# Nanobody replacements against a bacterial DUF6265 family protein

A loop tryptophan is the most distinctive residue of the site studied here, on a bacterial DUF6265 family protein. All structures and binding outcomes below are inferred by computation, not measured.

Target sequence: MQGSWHGEAFGGQIQEVWTPPLGDSMMCAFKLVVNNKVQFYELCQIREENGTLVLRLKHFNGDLKSWETKDETVDFPLVKLEENKVYFDGFTIEKAADDKLNMYVVISEAGKKEEMTFNYTRTID

Starting nanobody (VHH) binder: QLQLVESGGGLVQAGGSMRLSCAASRNVPFIWAGWHRQAPGKQRELVAKIIVVVTNYADSVKGRFTISRDNTKNTVYLQMNSLKVEDTAVYYCAASVNASNESYWGQGTQVTVSS

A model of the two together, with the target as the first chain:
């Protein structure tokens, strides 16, 4: 899933970039733009910890003021690996094709869990 | 233990405005947040919700109420304009602080709209 990706969500455009693995970690940056204004960024990692993987992220406003405090993160521990899917608890990543990447995020809303889908296409330089 | 605290309620004349606030007892971000209300003798109803950046409103308040958030303060607001006597209710904040957590509810704040 290394590389640059783009798609649409929340009535806007989304961009995401993943670095190659280095230091037992892959890094990701995410951006949502609605009406030509950045709504927020995410800084993400997939990191090897204690013999397993964790997807970890923080959110930032367009001016980089953080949503989470300095010591808090949003964590999705690994549940299951498949050939083209990585299941984190509440966050699934699927390589649907060489140029198609899907992400499925569980949101809790008033005691009910719902799944949001983000469909990405690889951005070609 | 996470608690949600509503504030800003009270008495207001019809046609007036009021802003409710909902803050978490510790600094954690909201993924989902919403306002519900319960009028005397009625069931609790959703008034407004926000998921990340997407807002949704009950038909009875569209155009008069606005939900917003300040993610750096972990606070959600409900701006209520053009208030009607029918808006009189206890208003409850509800939120989820990440995708894996259960939803939390505040204890409510009374809003009374007098004619």
């Amino acid at each position: 899933m290394q590389g640059s990706w783009h798609g649409e969500a929340f009535g806007g455009q989304i961009q995401e970039v993943w670095t190659p693995p280095l230091g037992d970690s892959m890094m990701c940056a995410f951006k949502l733009v609605v009406n030509n204004k950045v709504q927020f960024y995410e800084l993400c990692q997939i990191r090897e910890e204690n013999g397993t993987l964790v997807l970890r992220l923080k959110h930032f406003n367009g001016d980089l003021k953080s949503w989470e405090t300095k010591d808090e993160t949003v964590d999705f521990p690994l549940v299951k690996l498949e050939e083209n899917k990585v299941y984190f608890d509440g966050f699934t990543i699927e390589k649907a094709a060489d140029d198609k990447l899907n992400m499925y995020v569980v949101i809790s809303e008033a005691g009910k869990k719902e799944e949001m889908t983000f469909n990405y296409t690889r951005t070609i330089d | 233990q996470l608690q949600l605290v509503e504030s800003g309620g009270g008495l207001v004349q019809a046609g007036g405005s009021m802003r409710l606030s909902c803050a978490a007892s510790r600094n954690v971000p909201f993924i989902w947040a919403g306002w519900h209300r319960q009028a005397p003798g009625k069931q609790r109803e959703l008034v407004a919700k926000i998921i990340v950046v997407v807002t949704n409103y009950a038909d009875s308040v569209k155009g008069r109420f606005t939900i917003s958030r300040d993610n750096t303060k972990n606070t959600v607001y409900l701006q209520m304009n053009s208030l009607k006597v029918e808006d009189t209710a206890v208003y409850y904040c509800a939120a989820s602080v990440n995708a894996s957590n259960e939803s939390y509810w505040g204890q409510g704040t009374q809003v009374t709209v007098s004619s």

Numbering is sequential along each chain, not by an antibody scheme. Every replacement is in the binder, and each mutant is made from, and compared with, the best design so far.

## 1. Mutant I31E/V52S

Problem: How does I31E/V52S change affinity for the target?

Solution: It is predicted to lower it. Hydrophobic side chains in CDR1 and CDR2 become polar, which may cost packing, but neither the start nor this mutant can be placed reliably on the target.

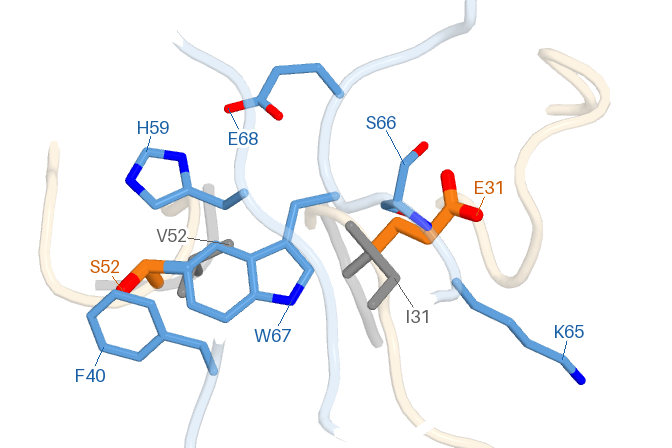
I31E/V52S near target Phe40, His59 and Trp67, with the old binder laid onto the new pose, old side chains gray, new ones orange and target residues blue. Each close-up shows one of several predicted models, with close polar atoms joined by dashes; the text follows the consensus of the predictions, so the two can differ.

## 2. Mutant P29N/S103R

Problem: If P29N/S103R were made, would binding suffer?

Solution: Yes, predicted binding suffers. CDR1 loses a rigid proline and CDR3 gains a long, positive side chain. With the binding geometry uncertain, no contact explains the result.

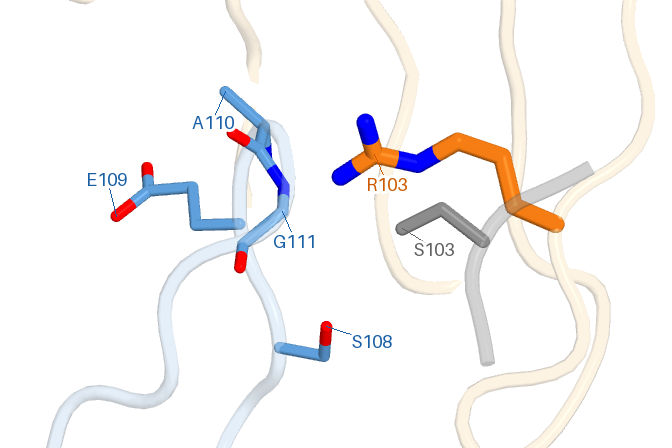
S103R beside target Ser108, Glu109, Ala110 and Gly111.

## 3. Mutant I31L/S96N

Problem: Would I31L/S96N hurt how this binder sticks to the target?

Solution: No, no real effect is expected. CDR1 position 31 stays hydrophobic and CDR3 position 96 stays polar. Placement remains uncertain, and the pair is not kept.

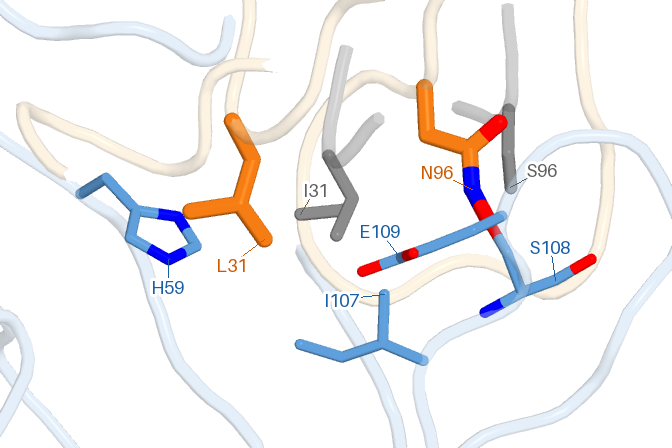
I31L/S96N with target His59, Ile107, Ser108 and Glu109.

## 4. Mutant K49N/S103G

Problem: What is K49N/S103G likely to do to binding?

Solution: Diminish it, by prediction. CDR2 loses a positive charge and CDR3 a hydroxyl. Either could matter, but there is no dependable complex to inspect.

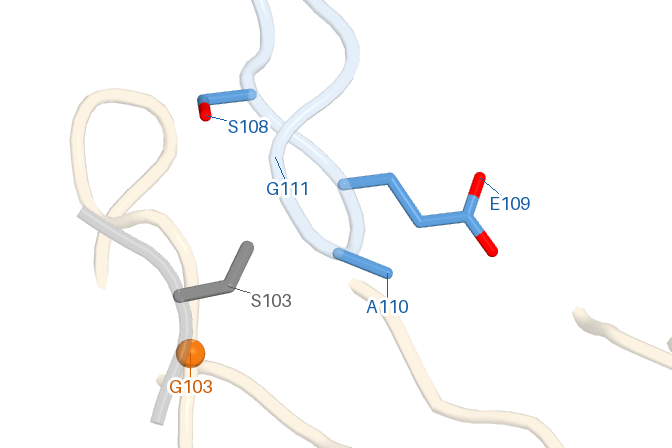
S103G next to target Ser108 through Gly111.

## 5. Mutant V53F

Problem: How does V53F change affinity?

Solution: Computed affinity falls. An aromatic ring may be too bulky for this CDR2 position, though the geometry is too uncertain to show it.

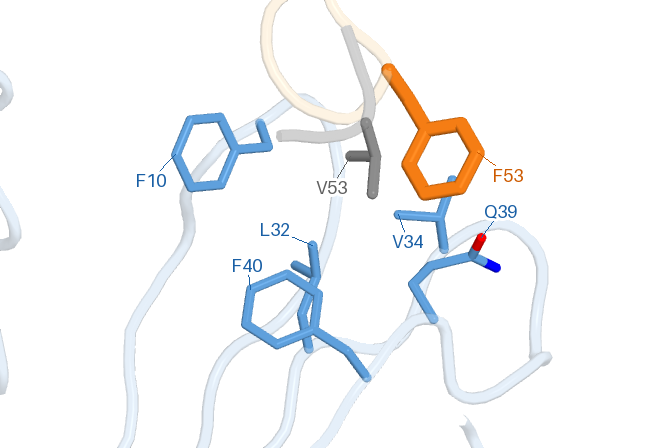
V53F among target Phe10, Leu32, Gln39 and Phe40.

## 6. Mutant P29K/V53H

Problem: If P29K/V53H were made, would binding suffer?

Solution: Yes, it is expected to. CDR1 and CDR2 each gain a larger, more polar side chain, but no trustworthy contacts reveal the cause.

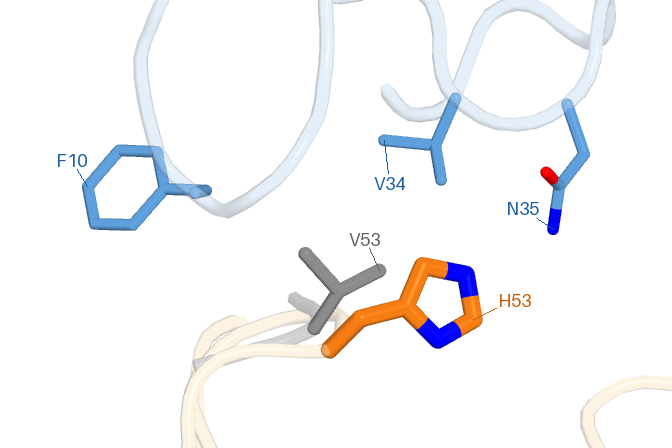
V53H near target Phe10, Val34 and Asn35, with the old binder laid onto the new pose.

## 7. Mutant V52Y/S96T

Problem: Would V52Y/S96T hurt the binder's hold on the target?

Solution: No, it is predicted to help, and this becomes the best design so far. The binder now adopts a well-defined position. In CDR2, Tyr52 rests against target Phe10, Phe40 and Trp67, the loop tryptophan. In CDR3, Thr96 packs against target Ser108 and hydrogen-bonds to its backbone.

A tyrosine ring plausibly fills the aromatic patch better than valine, while threonine keeps a hydroxyl and adds a methyl for packing. Because they arrive together, neither replacement earns sole credit.

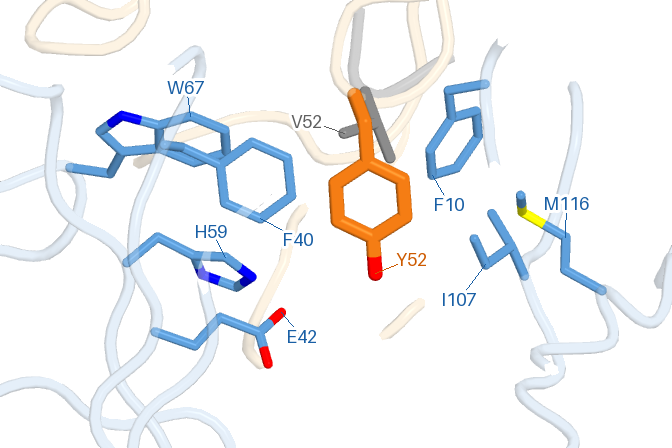
V52Y amid target Phe10, Phe40, His59, Trp67 and Ile107.

## 8. Mutant N101Y

Problem: What is N101Y likely to do to binding?

Solution: Weaken it, according to the prediction. In CDR3, Asn101 hydrogen-bonds to the backbone of target Val106 and Ser108 and touches Ile107. Tyrosine lies against target Val106, Ser108 and Lys113 without those bonds. A compact amide, able to donate and accept hydrogen bonds, seems the better partner for this strand.

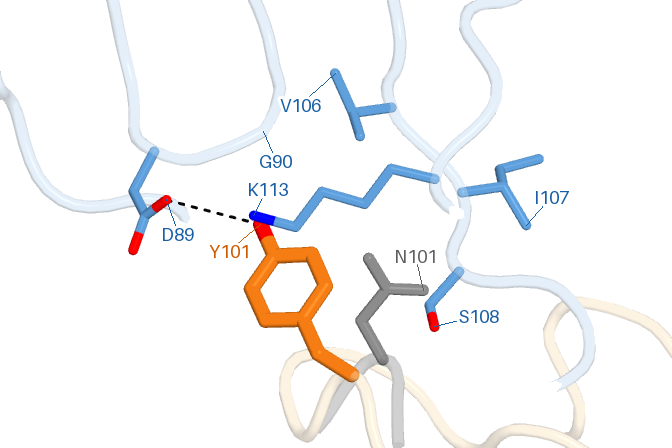
N101Y alongside target Val106, Ile107, Ser108 and Lys113.

## 9. Mutant I31Y/V54I

Problem: How does I31Y/V54I change affinity?

Solution: Modelled affinity drops. Binder Ile31 contacts target Ile107, whereas Tyr31 meets target His59, Trp67 and Val74 and hydrogen-bonds to Glu68. CDR2 position 54 touches target Phe10 either way.

Elsewhere, binder Tyr52 trades target Phe10 for His59, and binder Val53 gains target Phe40. Binder Thr96 loses its packing against target Ser108, and binder Asn101 its bond to target Val106. The loosened hold on that strand may outweigh the gains, although the two replacements cannot be separated.

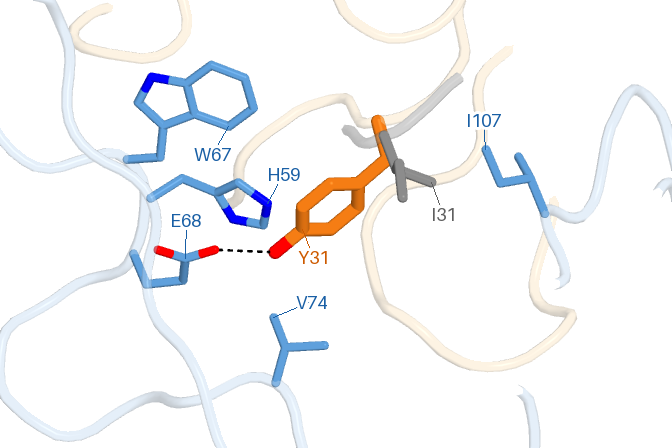
I31Y with target His59, Trp67, Glu68, Val74 and Ile107.

## 10. Mutant P29A

Problem: If P29A were made, would binding suffer?

Solution: No, predicted binding improves, and the replacement is carried forward. Like proline, Ala29 in CDR1 sits against target Trp67 and Glu68, while the binder's framework Trp105 now reaches target Ala110. The unchanged local contacts explain little; removing the proline ring may let CDR1 settle more comfortably.

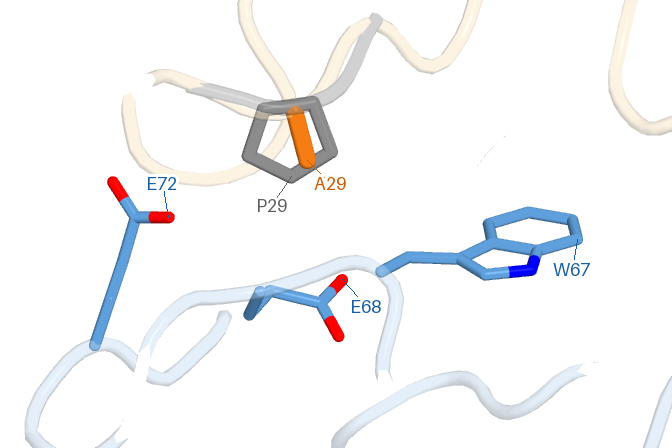
P29A facing target Trp67, Glu68 and Glu72.

## 11. Mutant A29Y

Problem: Would A29Y hurt how the binder sticks?

Solution: Yes, it is predicted to hurt badly. Binder Tyr29 keeps alanine's contact with target Trp67 but loses Glu68, and binder Asn101 loses its bond to the backbone of target Val106. The large ring may shift the binder enough to disturb CDR3.

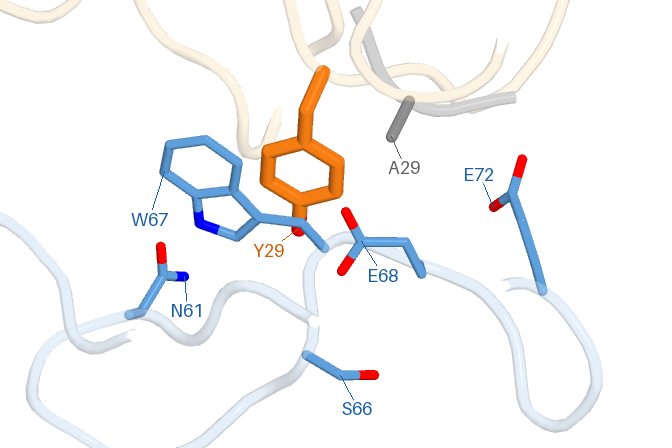
A29Y near target Asn61, Trp67 and Glu68.

## 12. Mutant T96Q/A99Q

Problem: What is T96Q/A99Q likely to do to binding?

Solution: It is expected to diminish it greatly. Beforehand, binder Thr96 bonds to the backbone of target Ser108, and binder Ala99 touches target Glu72. With both glutamines, the binder can no longer be placed reliably. Longer side chains may crowd CDR3, but either replacement could be responsible.

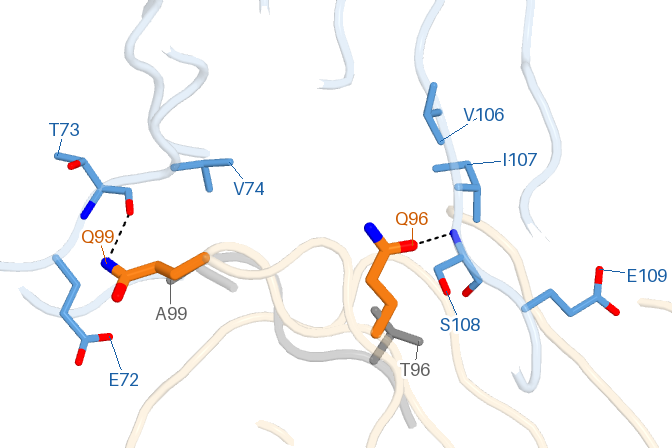
T96Q/A99Q with target Glu72 through Val74 and Val106 through Glu109.

## 13. Mutant N98A

Problem: How does N98A change affinity?

Solution: It raises predicted affinity, making this the best design so far. In CDR3, Asn98 hydrogen-bonds to target Glu68, while alanine only grazes target Glu68 and Val74. Binder Ile31, however, gains contact with target His59. Perhaps the old bond does not repay the cost of stripping water from its partners, or alanine lets neighbouring residues pack better.

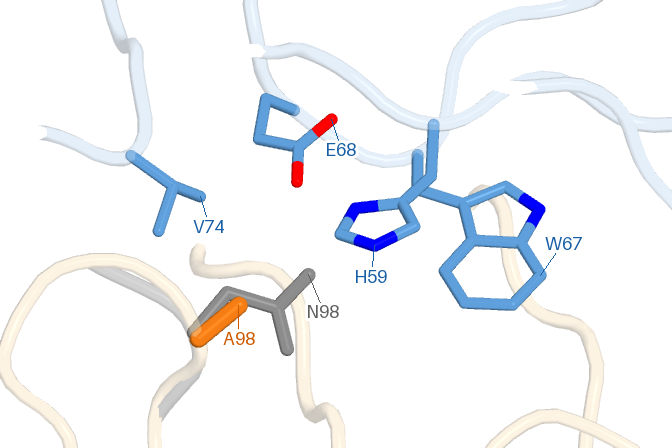
N98A near target His59, Trp67, Glu68 and Val74.

## 14. Mutant A29F

Problem: If A29F were made, would binding suffer?

Solution: Yes, computed binding suffers. Binder Phe29 still meets target Trp67 and Glu68, but binder Ile31 loses target His59. Together with the tyrosine mutant, this suggests that position 29 has little room for an aromatic ring.

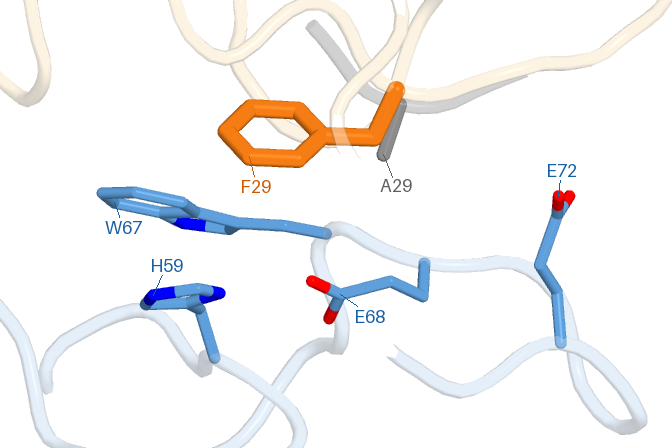
A29F beside target His59, Trp67 and Glu68.

## 15. Mutant Y52Q

Problem: Would Y52Q hurt the binder's grip?

Solution: Yes, it is predicted to hurt. In the best design so far, Tyr52 nestles among target Phe10, Phe40, His59, Ile107 and Met116. Glutamine retains only Phe40, and binder Ile51 loses target Ile107. A flexible, polar amide apparently cannot fill this largely hydrophobic patch as a ring does.

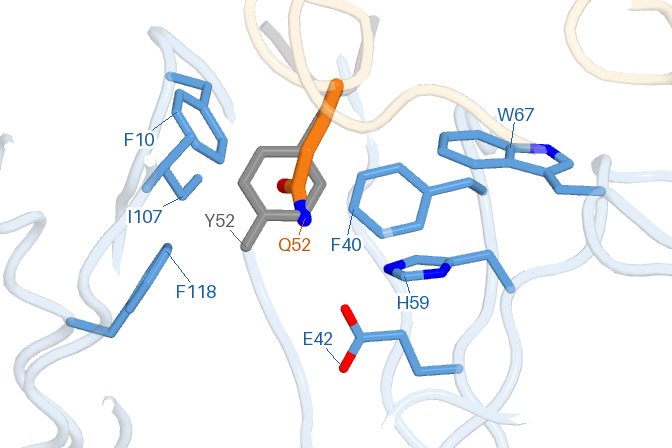
Y52Q among target Phe10, Phe40, His59 and Ile107.

## 16. Mutant V53Y

Problem: What is V53Y likely to do to binding?

Solution: Reduce it, as modelled. Binder Val53 fits against target Gln39, Phe40 and Trp67. Tyrosine keeps Gln39 and hydrogen-bonds to target Asn61, but abandons the aromatic partners. Binder Tyr52 also loses target Met116, and the binder's framework Thr72 loses target Lys65. As phenylalanine here also suggests, compact valine seems to fit better than a ring.

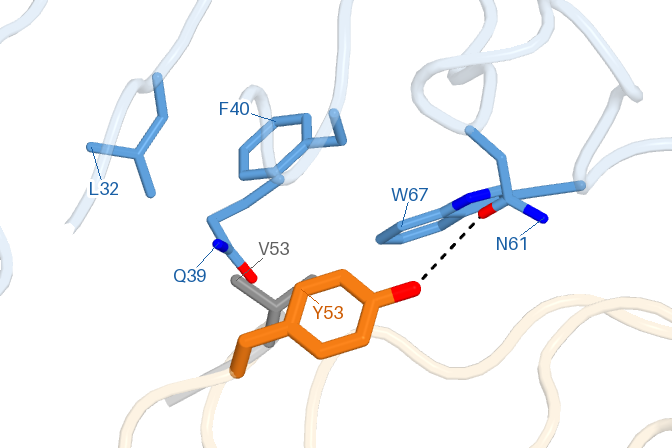
V53Y with target Gln39, Phe40, Asn61 and Trp67.

## The best design overall

The design from mutant 13, carrying P29A/V52Y/S96T/N98A, ranks highest. It is predicted to bind far better than the start, with a confidently modelled interface.

Final sequence: QLQLVESGGGLVQAGGSMRLSCAASRNVAFIWAGWHRQAPGKQRELVAKIIYVVTNYADSVKGRFTISRDNTKNTVYLQMNSLKVEDTAVYYCAATVAASNESYWGQGTQVTVSS

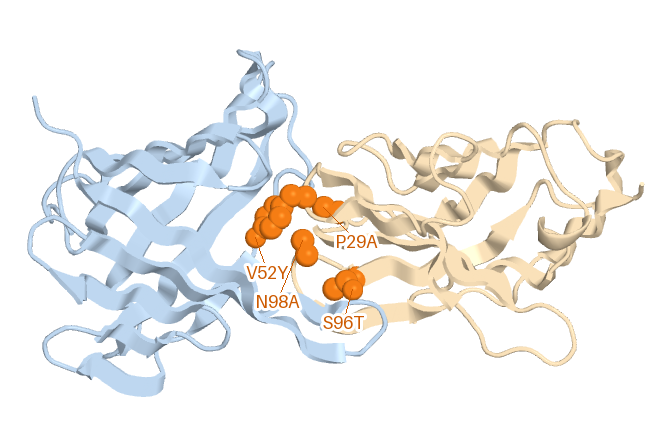
The whole final complex, target pale blue and binder pale orange, with side chains that differ from the start as orange spheres.

## What this target wants

The predictions favor an aromatic ring at binder position 52, against target Phe10, Phe40, His59, Ile107 and Met116, supported by the binder's aliphatic Ile31, Ile51, Val53 and Val54. Along target Val106 to Gly111, they favor short hydrogen-bonding side chains: binder Thr96, Asn101 and Ser103. Binder Lys49 adds a salt bridge to target Glu109, although positions 49, 96 and 103 are varied only in paired replacements.

Near target Trp67 and Glu68, the predictions favor alanine at binder positions 29 and 98. They argue against aromatic rings at binder positions 29, 53 and 101, glutamine at 52, and glutamines at 96 and 99 together. A new hydrogen bond appears a poor trade when it displaces established packing.